Single-residue swaps in a minibinder designed against the major tail protein

The target was the major tail protein: MADDILMPPDSAQLVTTLARDWAFQVNTSTTAEPEWIFVNGLSKVGPTTDQTKQDDGDIHSGGYKSQLATAIGANVEIEGLRKGTLAGVALTPDPGQEFLRAKGRQIGYANIAHVRYWRTDALPDAMEAQVTVEWKDGTEDKEGLQTFTCTLTGRGKPKEIAKPKATP

The starting design was a 65-residue minibinder: SHLRYPGIRIAEREAERTLRRLRRAGRPEAERSIPVRYDGFPWEATVTLESLEAFIRAAREAARQ

In silico complex, binder last:
Amino acid sequence: MADDILMPPDSAQLVTTLARDWAFQVNTSTTAEPEWIFVNGLSKVGPTTDQTKQDDGDIHSGGYKSQLATAIGANVEIEGLRKGTLAGVALTPDPGQEFLRAKGRQIGYANIAHVRYWRTDALPDAMEAQVTVEWKDGTEDKEGLQTFTCTLTGRGKPKEIAKPKATP
Amino acid sequence: SHLRYPGIRIAEREAERTLRRLRRAGRPEAERSIPVRYDGFPWEATVTLESLEAFIRAAREAARQ
């Protein structure tokens, strides 16, 4: 019977969450003491996980793939609009965007950025990580604003952190 | 038509719309986003009433030359 299908529990205690709100910062310091700045203009902060897999099937797999995950990559994709501040006749680009954009033009260890990102809603997620940086400017349309995508590939395990607090 | 200063363009319609929004806000610190073209690329810029009026004046002065 259709009404016998397993249904998720009715959960008056669950809170509906809509689009995820995130804050994202990059460390601009070259010393041991961090200097965190926001990367503004973001429309998406998307943490993802990928896996390295190894085939562990044998003749008993029945022709179906059998795989075991052997490593985990923690990545973050961010997207947004190029932003600046117009003060009279000077346009100052967002410093966080410019820092990541500059990192994306470098190679080796110079390409690595130190970042942290956390949910700004009631959900607890907050992470700190070392990442490689790939910056891509989006394609403009005739009336659209300049977009960008920045792909951040994790170097090692991200550190779970307490959400940063505003300093008095 | 566009308001032009070297490296920066703002469409006059966008400037007029944004000025109206800033004036309706009634506070000098109010900020609005406006599309600009900077060095040939489209950007989103943050402006206050004062900063947008300053740009308009500078662009019109530059056009007289």

All structures and effects on binding reported here were computed, not measured, and reflect how a structure prediction model judged each interface.

The first variant carried Phe41Val, in the binder's fourth strand: predicted binding improved over the starting design. Phe41 had only grazed target Glu140 and Gln146, whereas valine rested against Gln146, and binder Ile8 gained a contact with target Val89. A compact, beta-branched side chain probably suited this strand position better than a ring. The variant became the incumbent, the design on which further swaps were made.

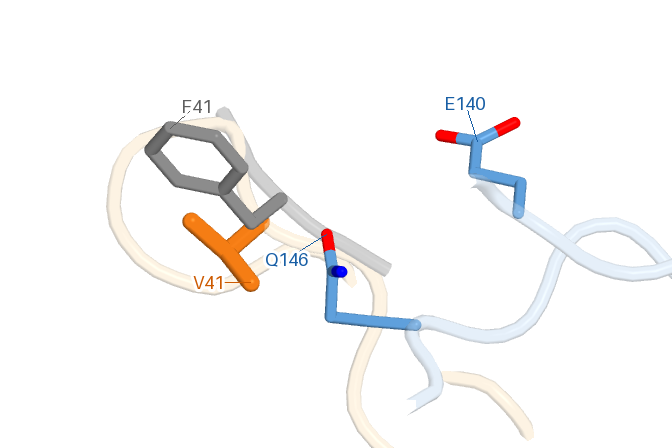
Phe41Val is shown near target Glu140 and Gln146, with the old side chain in gray, the new one in orange and target residues in blue. Throughout, dashed lines are the polar contacts of just the one model drawn; the text goes by what most predictions agree on, which may be fewer bonds.

Ser51Ile, in the second helix, amounted to a large downgrade in predicted binding. Ser51 had formed a hydrogen bond to the backbone of target Leu86, and with isoleucine the binder could not be placed reliably on the target. Loss of the hydroxyl, added bulk or both may have been responsible.

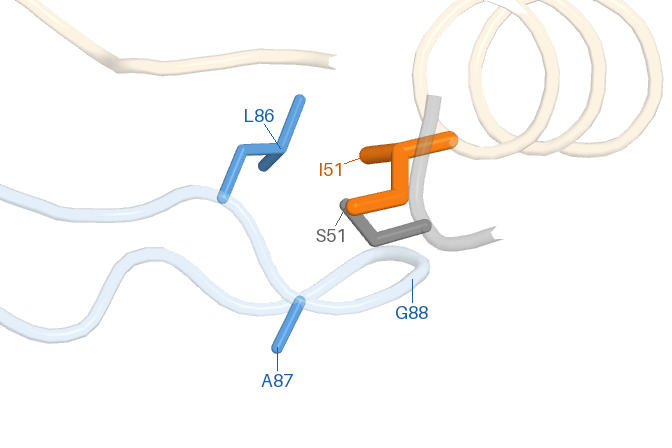
Ser51Ile is shown with target Leu86, Ala87 and Gly88.

When Phe55Met was put into the same helix, predicted affinity fell sharply. The phenylalanine ring had lain against target Leu86, Gly88 and Val89, and the variant had no dependable bound arrangement. Methionine is also hydrophobic, so this patch appeared to need the broad, rigid face of a ring as well as nonpolar character.

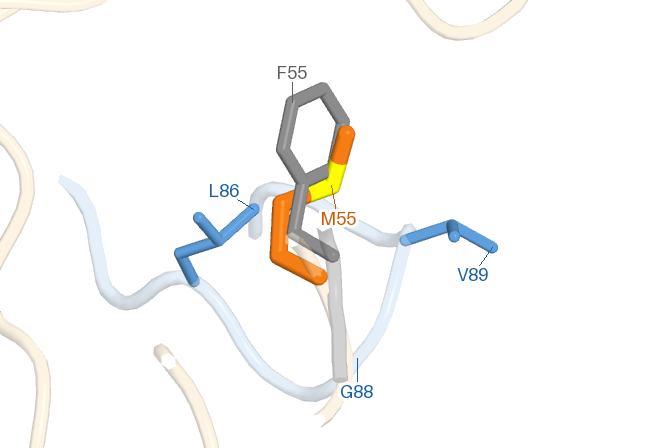
Phe55Met is shown with target Leu86, Gly88 and Val89.

Once Ile8Pro was introduced into the second strand, the modelled interaction weakened greatly. Ile8 had leaned on target Val89, but with proline the position of the whole binder became uncertain. Proline lacks an amide hydrogen and restricts the backbone, so it may have distorted the strand in addition to removing a hydrophobic contact.

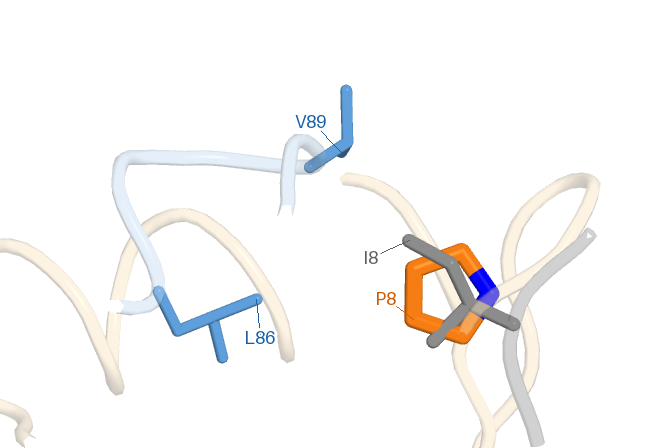
Ile8Pro is shown with target Leu86 and Val89.

Ala45Glu altered the fourth strand: computed binding deteriorated severely against the incumbent. Ala45 had been in marginal contact with target Gly84, Leu86 and Leu91, and no convincing complex was obtained with glutamate. The likely difficulty was fitting a long, charged side chain into a tight, largely nonpolar space.

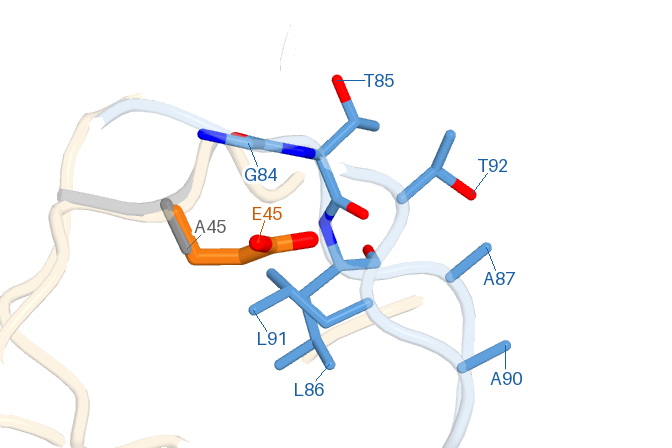
Ala45Glu is laid onto the earlier design's pose, with nearby target residues including Gly84, Leu86 and Leu91.

Thr46Leu, one position along, was a downgrade to predicted binding. Thr46 had made a hydrogen bond to target Lys83 and paired through its backbone with target Gly84 and Leu86, whereas the variant's placement was unreliable. Leucine has neither a hydroxyl nor the beta branching that favors an extended strand, and either difference could have mattered.

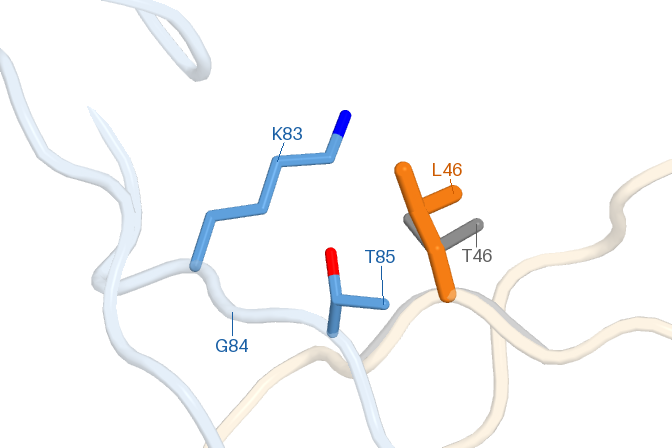
Thr46Leu is shown with target Lys83, Gly84 and Thr85.

When Ile10Leu was placed in the second strand, expected affinity for the target fell. Ile10 had just reached target Leu86, and leucine kept no consistent contact with the target. So faint a contact did not readily explain the decline, which may instead have reflected packing within the binder.

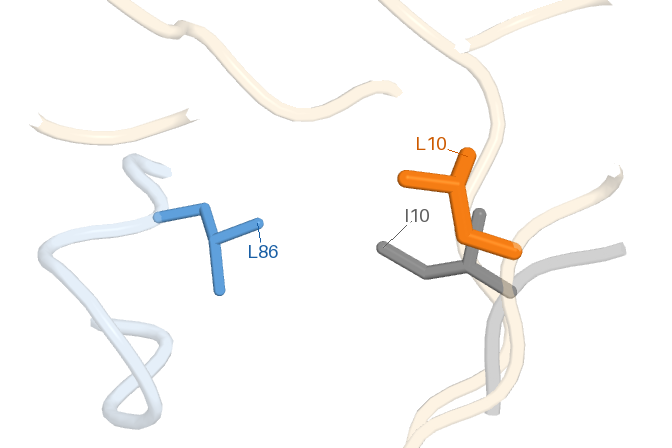
Ile10Leu is shown with target Leu86.

With Tyr5His introduced into the first strand, the predicted interaction weakened. Histidine still sat against target Val89, as tyrosine had, and binder Ile8 added a contact with target Ala90, so the contacts alone did not account for the result. A smaller, more polar ring was plausibly a poorer partner for valine.

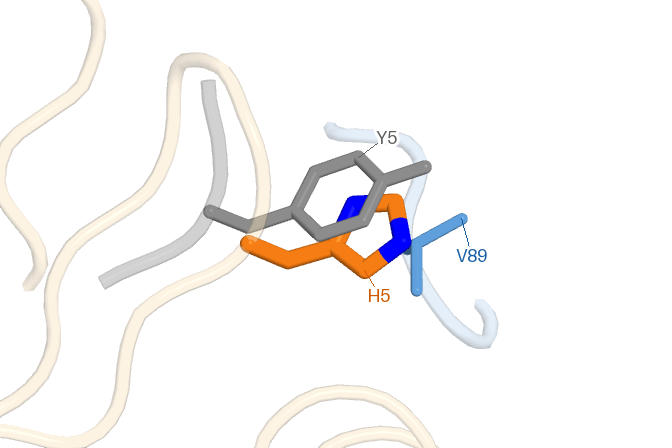
Tyr5His is shown with target Val89.

Tyr5Phe changed the same position: predicted binding held about steady against the incumbent. Phenylalanine preserved the contact with target Val89. Taken with the histidine variant, this suggested that the six-membered hydrophobic ring was the useful part of tyrosine and that its hydroxyl was dispensable. The incumbent kept Tyr5 and still carried only Phe41Val.

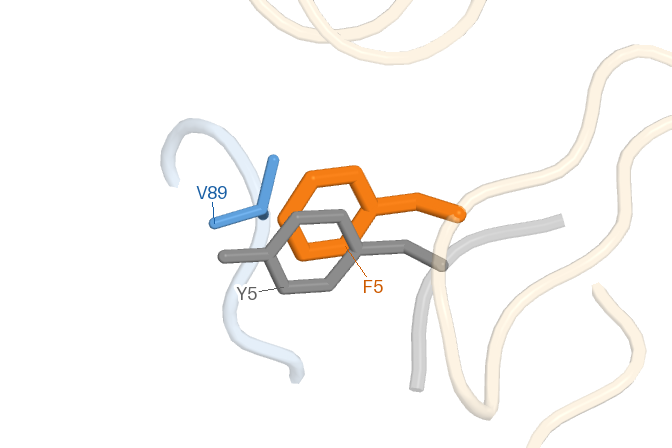
Tyr5Phe is shown with target Val89.

Val41Tyr proved a downgrade to modelled binding. Valine had fitted against target Gln146, while tyrosine only brushed it, much as the original phenylalanine had. Both aromatic residues thus fared worse than valine, supporting the inference that a short, branched side chain suited this site better. Val41 was retained.

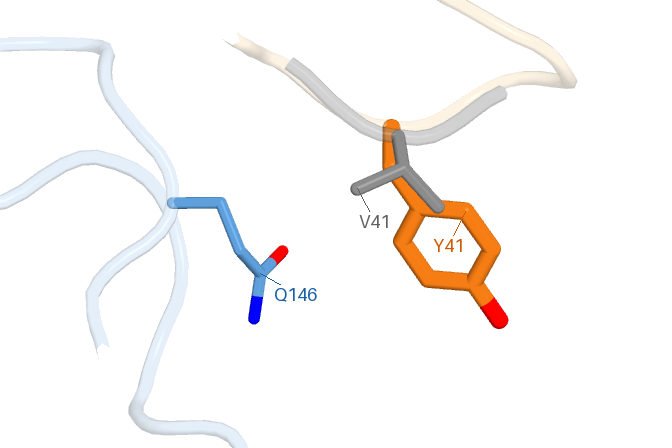
Val41Tyr is shown with target Gln146.

When Trp43Phe was put into the fourth strand, predicted affinity rose markedly. Phenylalanine nestled among the same target residues as tryptophan, namely Arg82, Lys83, Leu91 and Pro93. Elsewhere, binder Val36 came against target Leu91 and binder Glu44 against target Lys83, while binder Pro42 lost its contact with target Glu140 and its backbone hydrogen bond with target Gln146. The smaller ring may have fitted the site more comfortably and let its neighbors settle closer. This variant became the incumbent.

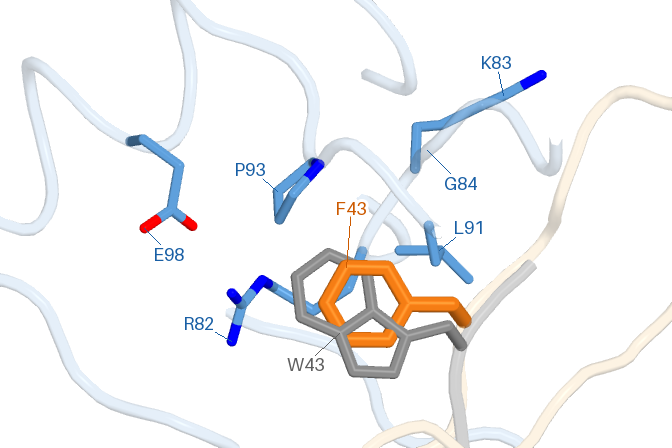
Trp43Phe is shown with target residues including Arg82, Lys83, Leu91 and Pro93.

Once Pro42Thr was introduced beside it, the computed interaction strengthened. Pro42 had rested on target Gln146, whereas threonine lay against target Gly144 and Leu145 and restored the backbone hydrogen bond with Gln146. Binder Pro35 also gained contact with target Leu145, as did binder Val41 with target Arg82 and Gln146. Removing the constraint of the proline ring probably let the strand align better with the target. The swap was carried forward with Phe41Val and Trp43Phe.

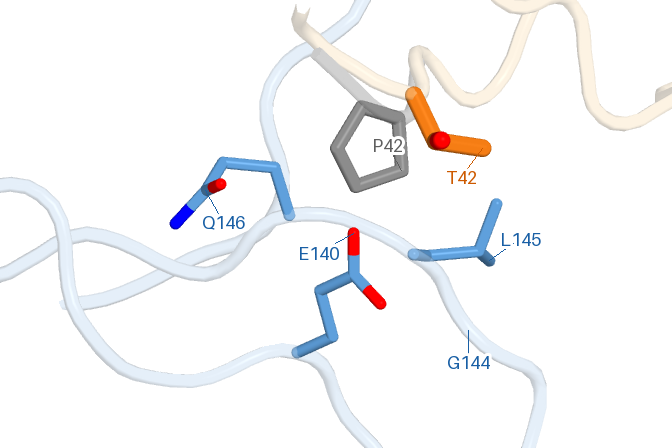
Pro42Thr is shown with target Glu140, Gly144, Leu145 and Gln146.

Val36Ser was made in the third strand: predicted binding deteriorated steeply against the new incumbent. Val36 had pressed on target Leu91, and the serine variant could not be positioned with confidence. A small polar side chain presumably covered the leucine poorly, and it may also have made the strand less stable.

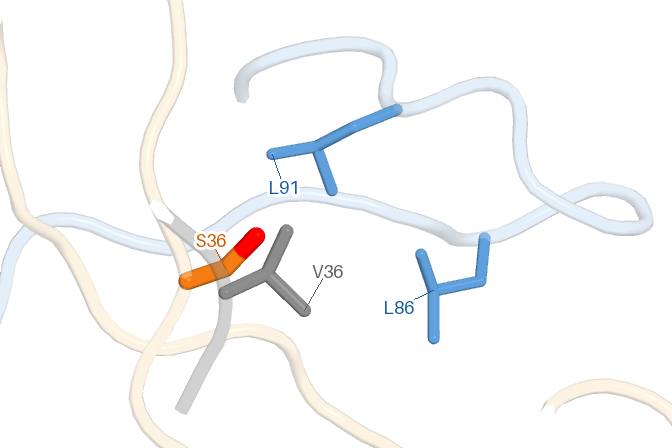
Val36Ser is shown with target Leu86 and Leu91.

Val47Glu, in the fourth strand, was a major downgrade to expected binding. Valine had provided a nonpolar partner for target Leu86, and glutamate left no trustworthy model of the complex. As at position 45, the cost of burying a charge beside this leucine was a likely cause.

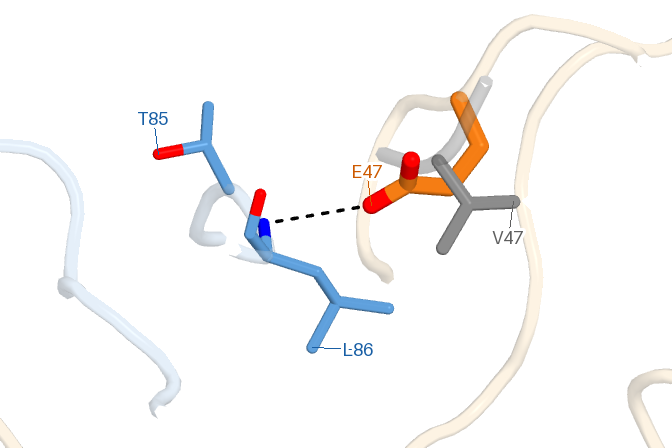
Val47Glu is shown with target Thr85 and Leu86.

When Ala54Thr was put into the second helix, predicted affinity stayed about the same. Alanine had scarcely reached target Gly88, while threonine sat against it, and binder Ile8 shifted its contact from target Val89 to Ala90. The position evidently had room for a slightly larger residue, but the closer contact brought no net benefit and the swap was not kept.

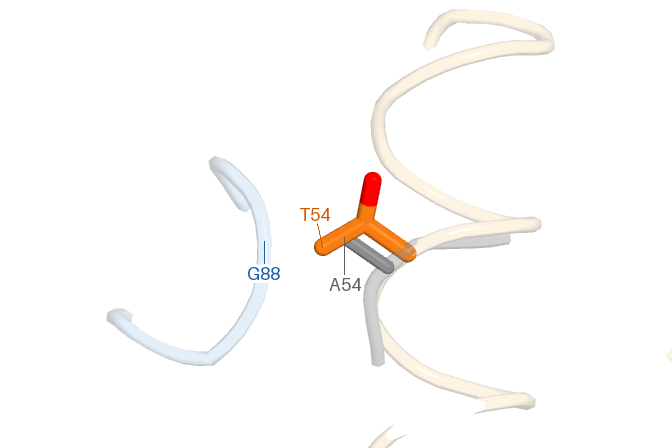
Ala54Thr is shown with target Gly88.

After Thr42Ala was introduced, the modelled interaction persisted essentially unaltered. Alanine kept the contact with target Leu145 and the backbone hydrogen bond with target Gln146, although it no longer met target Gly144. Binder Ser33 gained a hydrogen bond to target Lys83, and binder Val41 lost its contact with target Arg82. The earlier gain at position 42 therefore seemed to owe more to removing proline than to the threonine side chain. Thr42 remained in the incumbent.

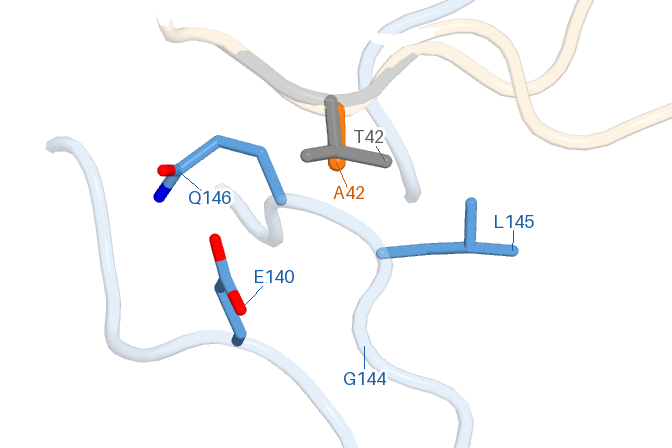
Thr42Ala is shown with target Glu140, Gly144, Leu145 and Gln146.

Pro35Asn altered the third strand: computed binding deteriorated relative to the incumbent. Both residues lay against target Leu145, so the contacts offered no clear explanation. Proline's nonpolar ring may have matched leucine better than a polar amide did, or its rigidity may have helped at this position. The swap was not adopted.

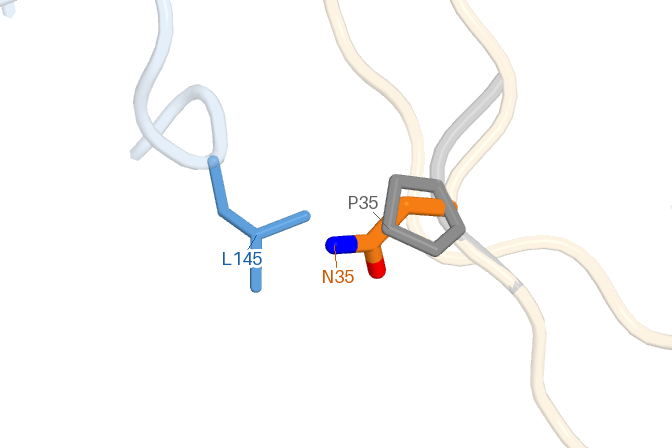
Pro35Asn is shown with target Leu145.

The best design overall combined Phe41Val, Pro42Thr and Trp43Phe, had a confidently modelled interface, and was predicted to bind far better than the starting design. Its sequence was: SHLRYPGIRIAEREAERTLRRLRRAGRPEAERSIPVRYDGVTFEATVTLESLEAFIRAAREAARQ

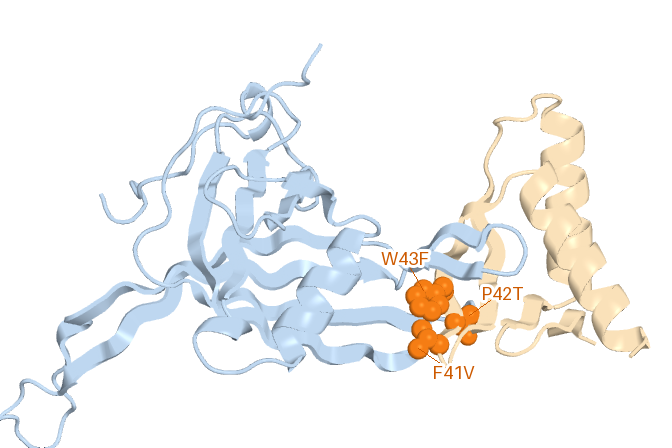
The whole final complex is shown with the target in pale blue, the binder in pale orange and the side chains that differ from the start as orange spheres.

Taken together, the predictions favored a binder whose fourth strand paired with the target backbone, with binder position 42 bonded to target Gln146, position 44 to Arg82 and Gly84, and position 46 to Gly84 and Leu86. Along that strand they preferred valine to an aromatic residue at 41, threonine or alanine to proline at 42, and threonine to leucine at 46. The largest gain came from phenylalanine in place of tryptophan at 43, in the site lined by target Arg82, Lys83, Leu91 and Pro93.

Around the strand, the predictions favored nonpolar cover for the target's hydrophobic residues. Binder Val47 and Phe55 covered target Leu86, while binder Phe55, Ile8 and a tyrosine or phenylalanine at 5 covered target Val89. Binder Val36 met target Leu91, and binder Pro35 met target Leu145. Small residues were preferred at 45 and at 51, where serine bonded to the backbone of target Leu86. The final model also placed binder Tyr38 on target Leu91 and formed salt bridges from binder Arg37 to target Glu140 and from binder Glu44 to target Lys83, although no swap tested these residues.

The changes to avoid, on these predictions, were above all glutamate at 45 or 47, serine at 36, isoleucine at 51, methionine at 55 and proline at 8. Histidine at 5, leucine at 10 and asparagine at 35 carried smaller but clear predicted costs.